# Design review: an antibody Fv against an archaeal dinitrogenase iron-molybdenum cofactor biosynthesis domain-containing protein

Target sequence: MTGDKGRVAISATGASIEGEMDHHFGRCRCFAIAEGEHMLTIENTARDASEGAGVKAAQLMIDNRVDVVITGSLGPKASQVLEEAGIRSFVGISGKVADVLERYRKGRLEASSGDSRDRDVQRKDRDDSLRTH

Starting Fv, numbered sequentially along each chain: VH: EVQLVESGGGLVQPGGSLRLSCAASGFTLSDYFMHWVRQAPGKGLEWLGEIRASFGRTDYADSVKGRFTISADTSKNTAYLQMNSLRAEDTAVYYCARPDPGQPPGVLAYWGQGTLVTVSS VL: DIQMTQSPSSLSASVGDRVTITCRASQDIVISLAWYQQKPGKAPKLLIYSADTLQSGVPSRFSGSGSGTDFTLTISSLQPEDFATYYCQQWFKRPLTFGQGTKVEIK

Folding the sequences together gives this model.
Amino acid sequence: MTGDKGRVAISATGASIEGEMDHHFGRCRCFAIAEGEHMLTIENTARDASEGAGVKAAQLMIDNRVDVVITGSLGPKASQVLEEAGIRSFVGISGKVADVLERYRKGRLEASSGDSRDRDVQRKDRDDSLRTH
Amino acid sequence: EVQLVESGGGLVQPGGSLRLSCAASGFTLSDYFMHWVRQAPGKGLEWLGEIRASFGRTDYADSVKGRFTISADTSKNTAYLQMNSLRAEDTAVYYCARPDPGQPPGVLAYWGQGTLVTVSS
Amino acid sequence: DIQMTQSPSSLSASVGDRVTITCRASQDIVISLAWYQQKPGKAPKLLIYSADTLQSGVPSRFSGSGSGTDFTLTISSLQPEDFATYYCQQWFKRPLTFGQGTKVEIK
């Protein structure tokens, strides 16, 4: 399973791992970042951006050397940035941060848990103007 | 006071091995991604790899993968670069570096003075 | 791997000149770009990170701009201590990669 030595970011409503995930990647309140037994919470400084919150949040993941993102919803531009940076994402996930992290570590996380990019592939084919293939 | 001091450079024959040290003081090395970067005489900068010592996480450039190993000894607050199967093109000044607190781990804010490795018969 | 290409490779300028150096990434790196200055026999010195953020202690005549694939380092009024080689570097993904360098020489 990937991520046993990686940094995992979960969009969160607060600092407590017993709290709930926040649904929107770009506009979430904060990110809970796990690395081994260590947890830290970072404020989502992209949350109040007038535009491009998803891309700015993706940059925040890059700036924190995140390997995996777990969130409820992820915009197409943010998804593209994460993918290009080599950051794997799990979308459509909800629940308590602690429970979601445990499911990820046990390999039980579903939704977009595979390396499949069905959602992104359809989107990516029509969004190639951002990448100038 | 924050310091990074590389050591262990010298003259080595092709095919030989050498271990470089990056001794850290004024901060806890295992709290940072520590990087190795080299510069061949008259040439540009080449990133070699990194380590996150508290988790044993490493990444390497393709040019050195399989020949070089990055490790750390947290009790000595020191990172290491083990270089095997050395070639003439490995001749360079070798630096270690780290970000400042709060900066992205890929930003190289603090650098040691470097140590010279010469690979020559 | 992300290739970083600097332009020009070298330039000659006089004290007081405005100097512009460009860096192009082979893919979109958003703002994951830093600039370094290096003088002979010395380690590189960080000037700018995240495309436009000035490192503490760096004079305000240095500025950075750009996002995506095209980035610029500007020295608004070149000083004698600014004759050096300048490198861009990305951290968007591993491996970290540098541009080939731009040597700024006195005219």

All structures and binding outcomes here are computational predictions, and none has been measured.

## Heavy-chain F55E and light-chain K93R

Heavy-chain F55, in CDR-H2, lies against target E35, G36 and H38, while light-chain K93, in CDR-L3, touches target A85. Predicted binding under F55E and K93R is severely impaired relative to the starting design, and the mutant cannot be placed reliably. A glutamate beside target E35 may be repelled, although K93R could share the blame.

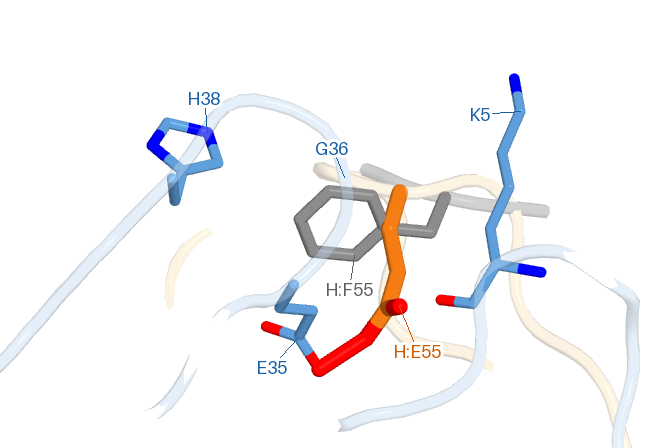
Heavy-chain F55E near target K5, E35, G36 and H38, with the old side chain gray, the new one orange and target residues blue. Only one of the repeated predictions is pictured each time, with dashes for its possible hydrogen bonds; only those that persist from model to model count as bonds in the text.

## Heavy-chain F33W

In CDR-H1, heavy-chain F33 rests against target R65. If F33W is tested, it should come out ahead of the starting design. Tryptophan keeps the same partner, and its broader ring probably covers the arginine better. This mutant becomes the best design so far.

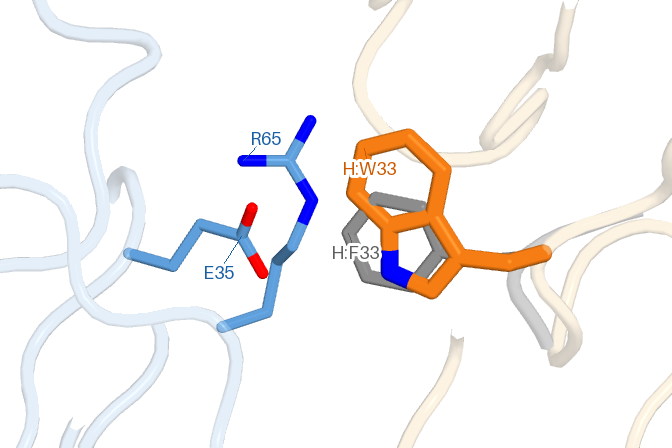
Heavy-chain F33W beside target E35 and R65.

## Heavy-chain W33Y and light-chain I31F

Heavy-chain W33 contacts target R65, while light-chain I31, in CDR-L1, touches target Q59 and makes a backbone hydrogen bond to it. With W33Y and I31F, the modelled association seems to deteriorate sharply, leaving no dependable pose. Tyrosine may cover the arginine less well, or phenylalanine may crowd the glutamine, but the two effects cannot be separated.

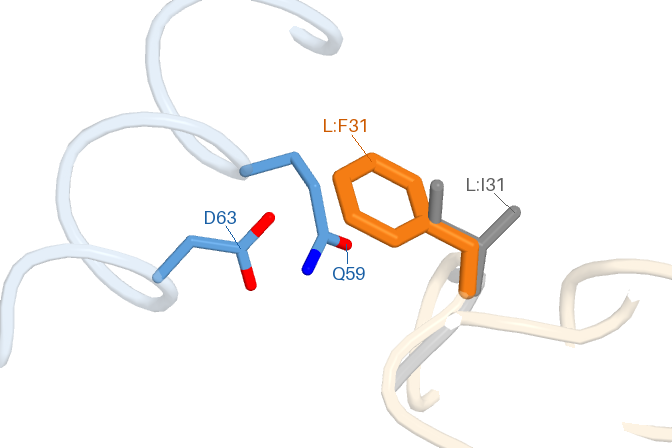
Light-chain I31F, overlaid on the earlier pose, near target Q59 and D63.

## Light-chain W91H

Light-chain W91, in CDR-L3, hydrogen-bonds to target D63. Evaluated computationally, W91H hurts binding badly, and the complex becomes uncertain. Histidine can also donate a hydrogen bond, but its smaller ring may neither reach the aspartate nor fill the space that tryptophan occupies.

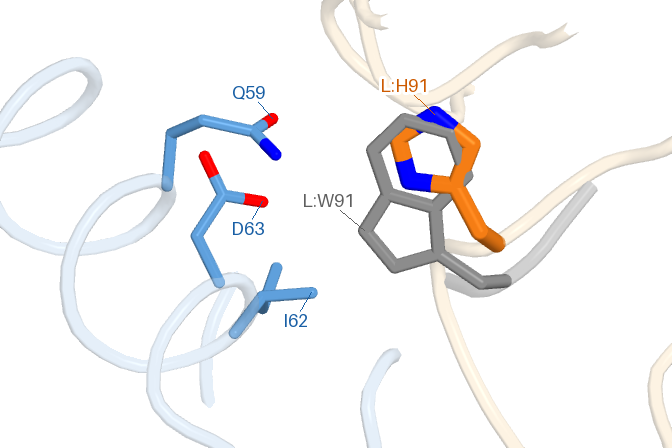
Light-chain W91H, overlaid on the earlier pose, near target Q59, I62 and D63.

## Heavy-chain F55T and light-chain I31N

In the best design so far, heavy-chain F55 leans on target E35, and light-chain I31 retains its contacts with target Q59. As a result of F55T and I31N, much of the predicted affinity is lost, and no clear binding mode emerges. Both substitutions make a nonpolar side chain polar, so poorer packing at either site could be responsible.

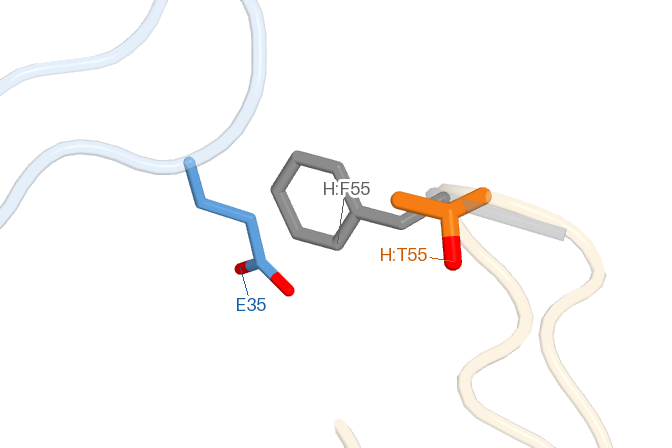
Heavy-chain F55T, overlaid on the earlier pose, beside target E35.

## Light-chain V30Q

Light-chain V30, in CDR-L1, meets V81 on a target helix. Computed binding under V30Q is greatly impaired, with no trustworthy placement of the Fv. A longer, polar glutamine is probably a poor replacement in a compact hydrophobic contact between valines.

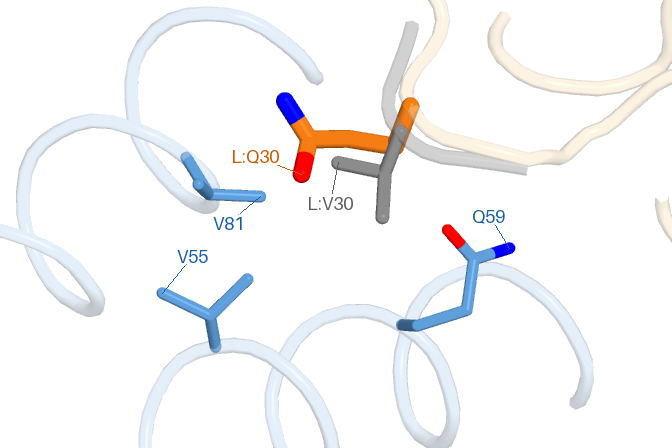
Light-chain V30Q among target V55, Q59 and V81.

## Heavy-chain P105R

Heavy-chain P105, in CDR-H3, sits against target R65. If P105R is tested, it should come out far behind the best design so far. The mutant's pose is too uncertain to interpret, but a positive charge placed next to the target's arginine is a plausible cause.

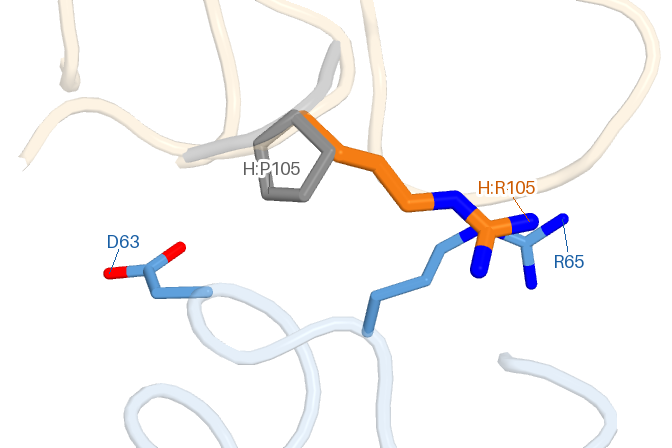
Heavy-chain P105R, overlaid on the earlier pose, near target D63 and R65.

## Heavy-chain R57K

Heavy-chain R57, in CDR-H2, forms a salt bridge with target D67 while lying near the like charge of target R65. With R57K, the modelled association seems to hold. Lysine reproduces both the salt bridge and the nearby like charge, which likely explains the similar result. The substitution is not carried forward.

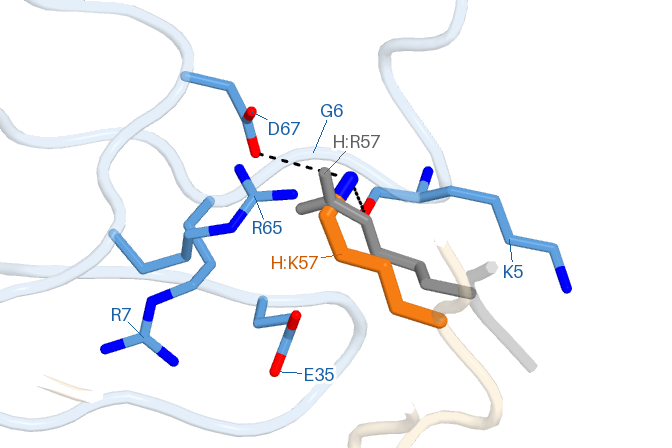
Heavy-chain R57K with target R7, E35, R65 and D67.

## Heavy-chain F55V and light-chain D52T

Heavy-chain F55 touches target E35, whereas light-chain D52, in CDR-L2, has no consistent target partner. Evaluated together, F55V and D52T help predicted binding, and both join heavy-chain F33W in the best design so far.

Valine still meets target E35, and threonine gains no steady contact, so the contacts do not explain the gain and neither substitution can take sole credit. An aromatic ring does appear unnecessary at heavy-chain position 55. The glutamate and threonine mutants there fit a preference for nonpolar side chains, though each carries a second substitution.

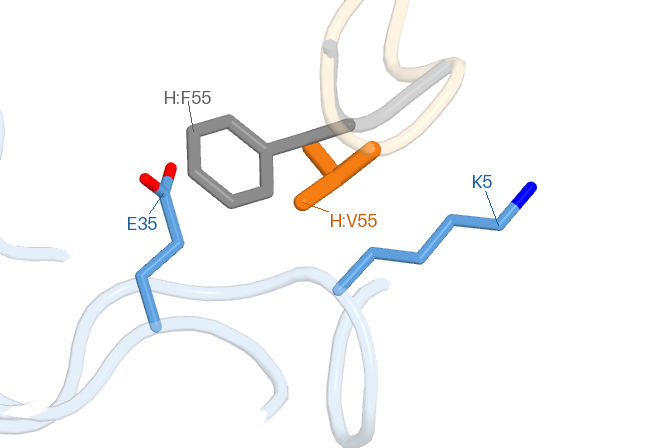
Heavy-chain F55V beside target K5 and E35.

## Light-chain V30Q and F92L

Light-chain V30 now touches target Q59 as well as V81, and light-chain F92, in CDR-L3, nestles among target I62, V81, E84 and A85. As a result of V30Q and F92L, a great deal of affinity is expected to be lost. No reliable complex is obtained. V30Q is already very damaging alone in the earlier design, so this mutant says little about F92L.

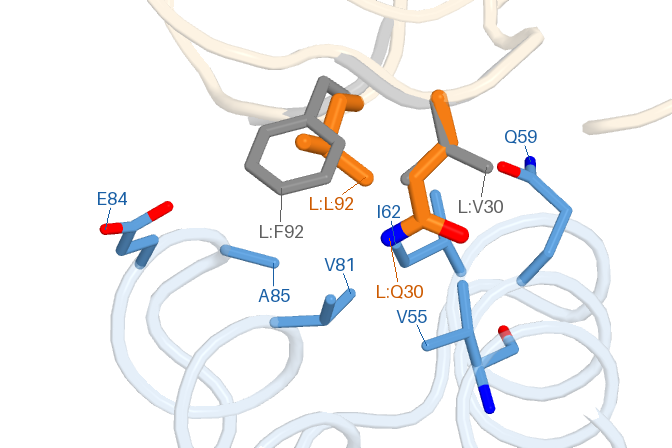
Light-chain V30Q and F92L, overlaid on the earlier pose, with target Q59, I62, V81, E84 and A85.

## Heavy-chain P105L

Heavy-chain P105 still rests on target R65. Predicted binding under P105L is improved, and the substitution is carried forward.

Leucine lies against target N64 and R65, and its backbone hydrogen-bonds to the backbone of target D63. Elsewhere, heavy-chain R57 picks up target T2, while light-chain V30 loses touch with target Q59. Replacing proline frees a backbone NH, which may account for the new bond. Arginine offers that NH too, however, so leucine's uncharged, nonpolar side chain probably matters as well.

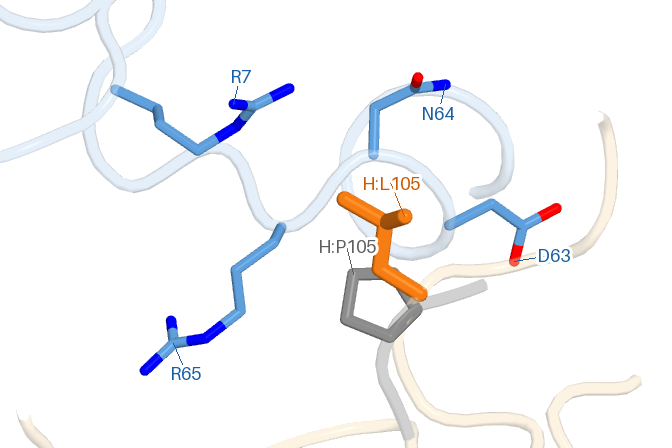
Heavy-chain P105L with target R7, D63, N64 and R65.

## Heavy-chain E50Q

Heavy-chain E50, in CDR-H2, makes a salt bridge with target R65. If E50Q is tested, it should fall far behind the best design so far. The mutant has no well-defined pose. Glutamine keeps roughly the same shape, which suggests that the negative charge is what this position needs.

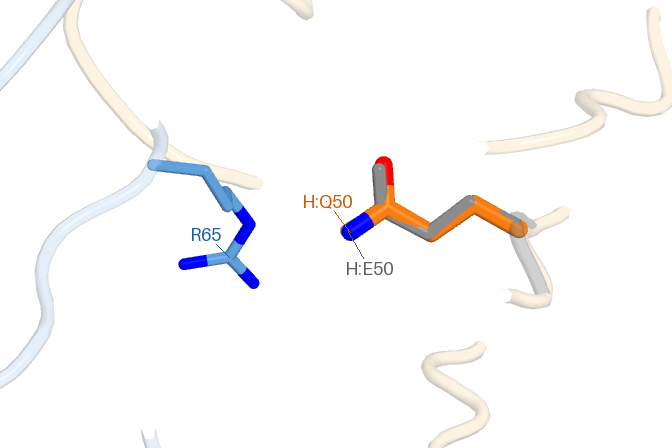
Heavy-chain E50Q, overlaid on the earlier pose, beside target R65.

## Heavy-chain R57N

Heavy-chain R57 now touches target T2, pairs with target D67 and remains close to target R65. With R57N, the computed association seems about unchanged. Asparagine trades those interactions for a hydrogen bond to target E35, and light-chain R94 stops packing against target R65. The new bond and reduced repulsion may offset the lost salt bridge. The best design so far keeps its arginine.

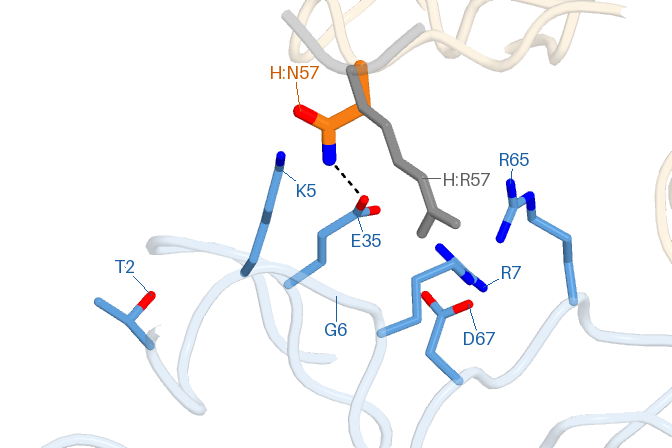
Heavy-chain R57N with target T2, E35, R65 and D67.

## Light-chain F92L

Light-chain F92 spans the helical target residues I62, V81, E84 and A85. Evaluated alone, F92L hurts predicted binding severely. Leucine retains only target I62, and heavy-chain R57 loses its contact with target T2. The phenyl ring's breadth appears necessary to cover this largely hydrophobic patch.

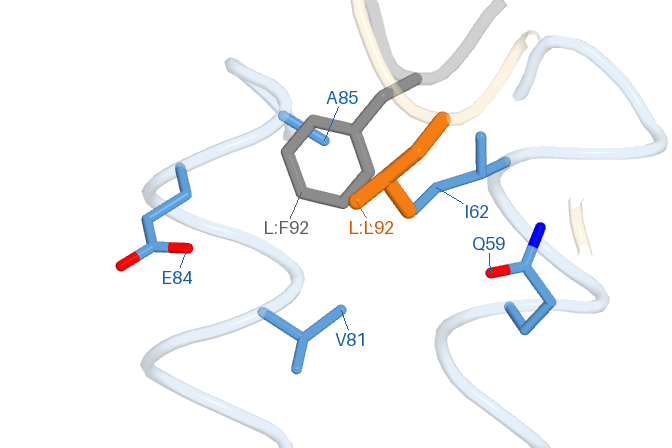
Light-chain F92L with target Q59, I62, V81, E84 and A85.

## Heavy-chain F33W, F55V and P105L with light-chain D52T

The best design overall carries these four substitutions. It is predicted to bind far better than the starting Fv, through a confidently modelled interface in which heavy-chain W33 also reaches target R7.

Final sequence: VH: EVQLVESGGGLVQPGGSLRLSCAASGFTLSDYWMHWVRQAPGKGLEWLGEIRASVGRTDYADSVKGRFTISADTSKNTAYLQMNSLRAEDTAVYYCARPDPGQPLGVLAYWGQGTLVTVSS VL: DIQMTQSPSSLSASVGDRVTITCRASQDIVISLAWYQQKPGKAPKLLIYSATTLQSGVPSRFSGSGSGTDFTLTISSLQPEDFATYYCQQWFKRPLTFGQGTKVEIK

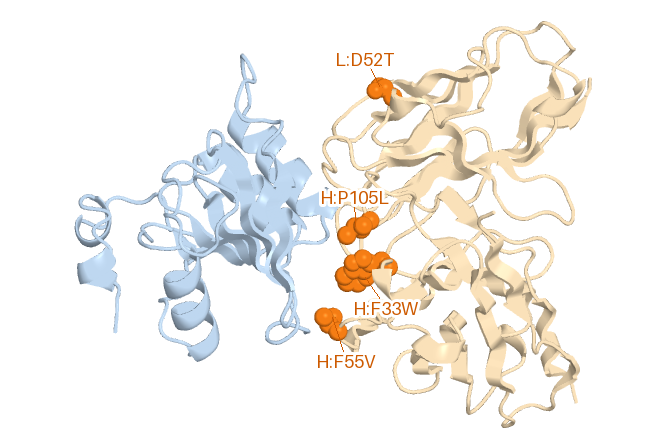
The whole final complex, with the target pale blue, the Fv pale orange and the substituted side chains as orange spheres.

## What this target wants from a binder

Around target R65, the predictions favor negative charge combined with uncharged packing: glutamate at heavy-chain 50, tryptophan at heavy-chain 33 and leucine at heavy-chain 105. Heavy-chain D59 also forms a salt bridge with that arginine, though no mutant probes it.

Along the target's helices, they favor tryptophan at light-chain 91 to hydrogen-bond with target D63, phenylalanine at light-chain 92 to cover the patch around target I62 and V81, and a compact, nonpolar valine at light-chain 30. Valine at heavy-chain 55 and isoleucine at light-chain 31 are reasonable choices, supported only by paired substitutions. Heavy-chain 57 is more permissive, accepting arginine, lysine or asparagine.

The predictions argue against neutralizing heavy-chain E50, placing a positive charge at heavy-chain 105, putting a longer polar residue at light-chain 30, or shrinking the aromatic side chains at light-chain 91 and 92.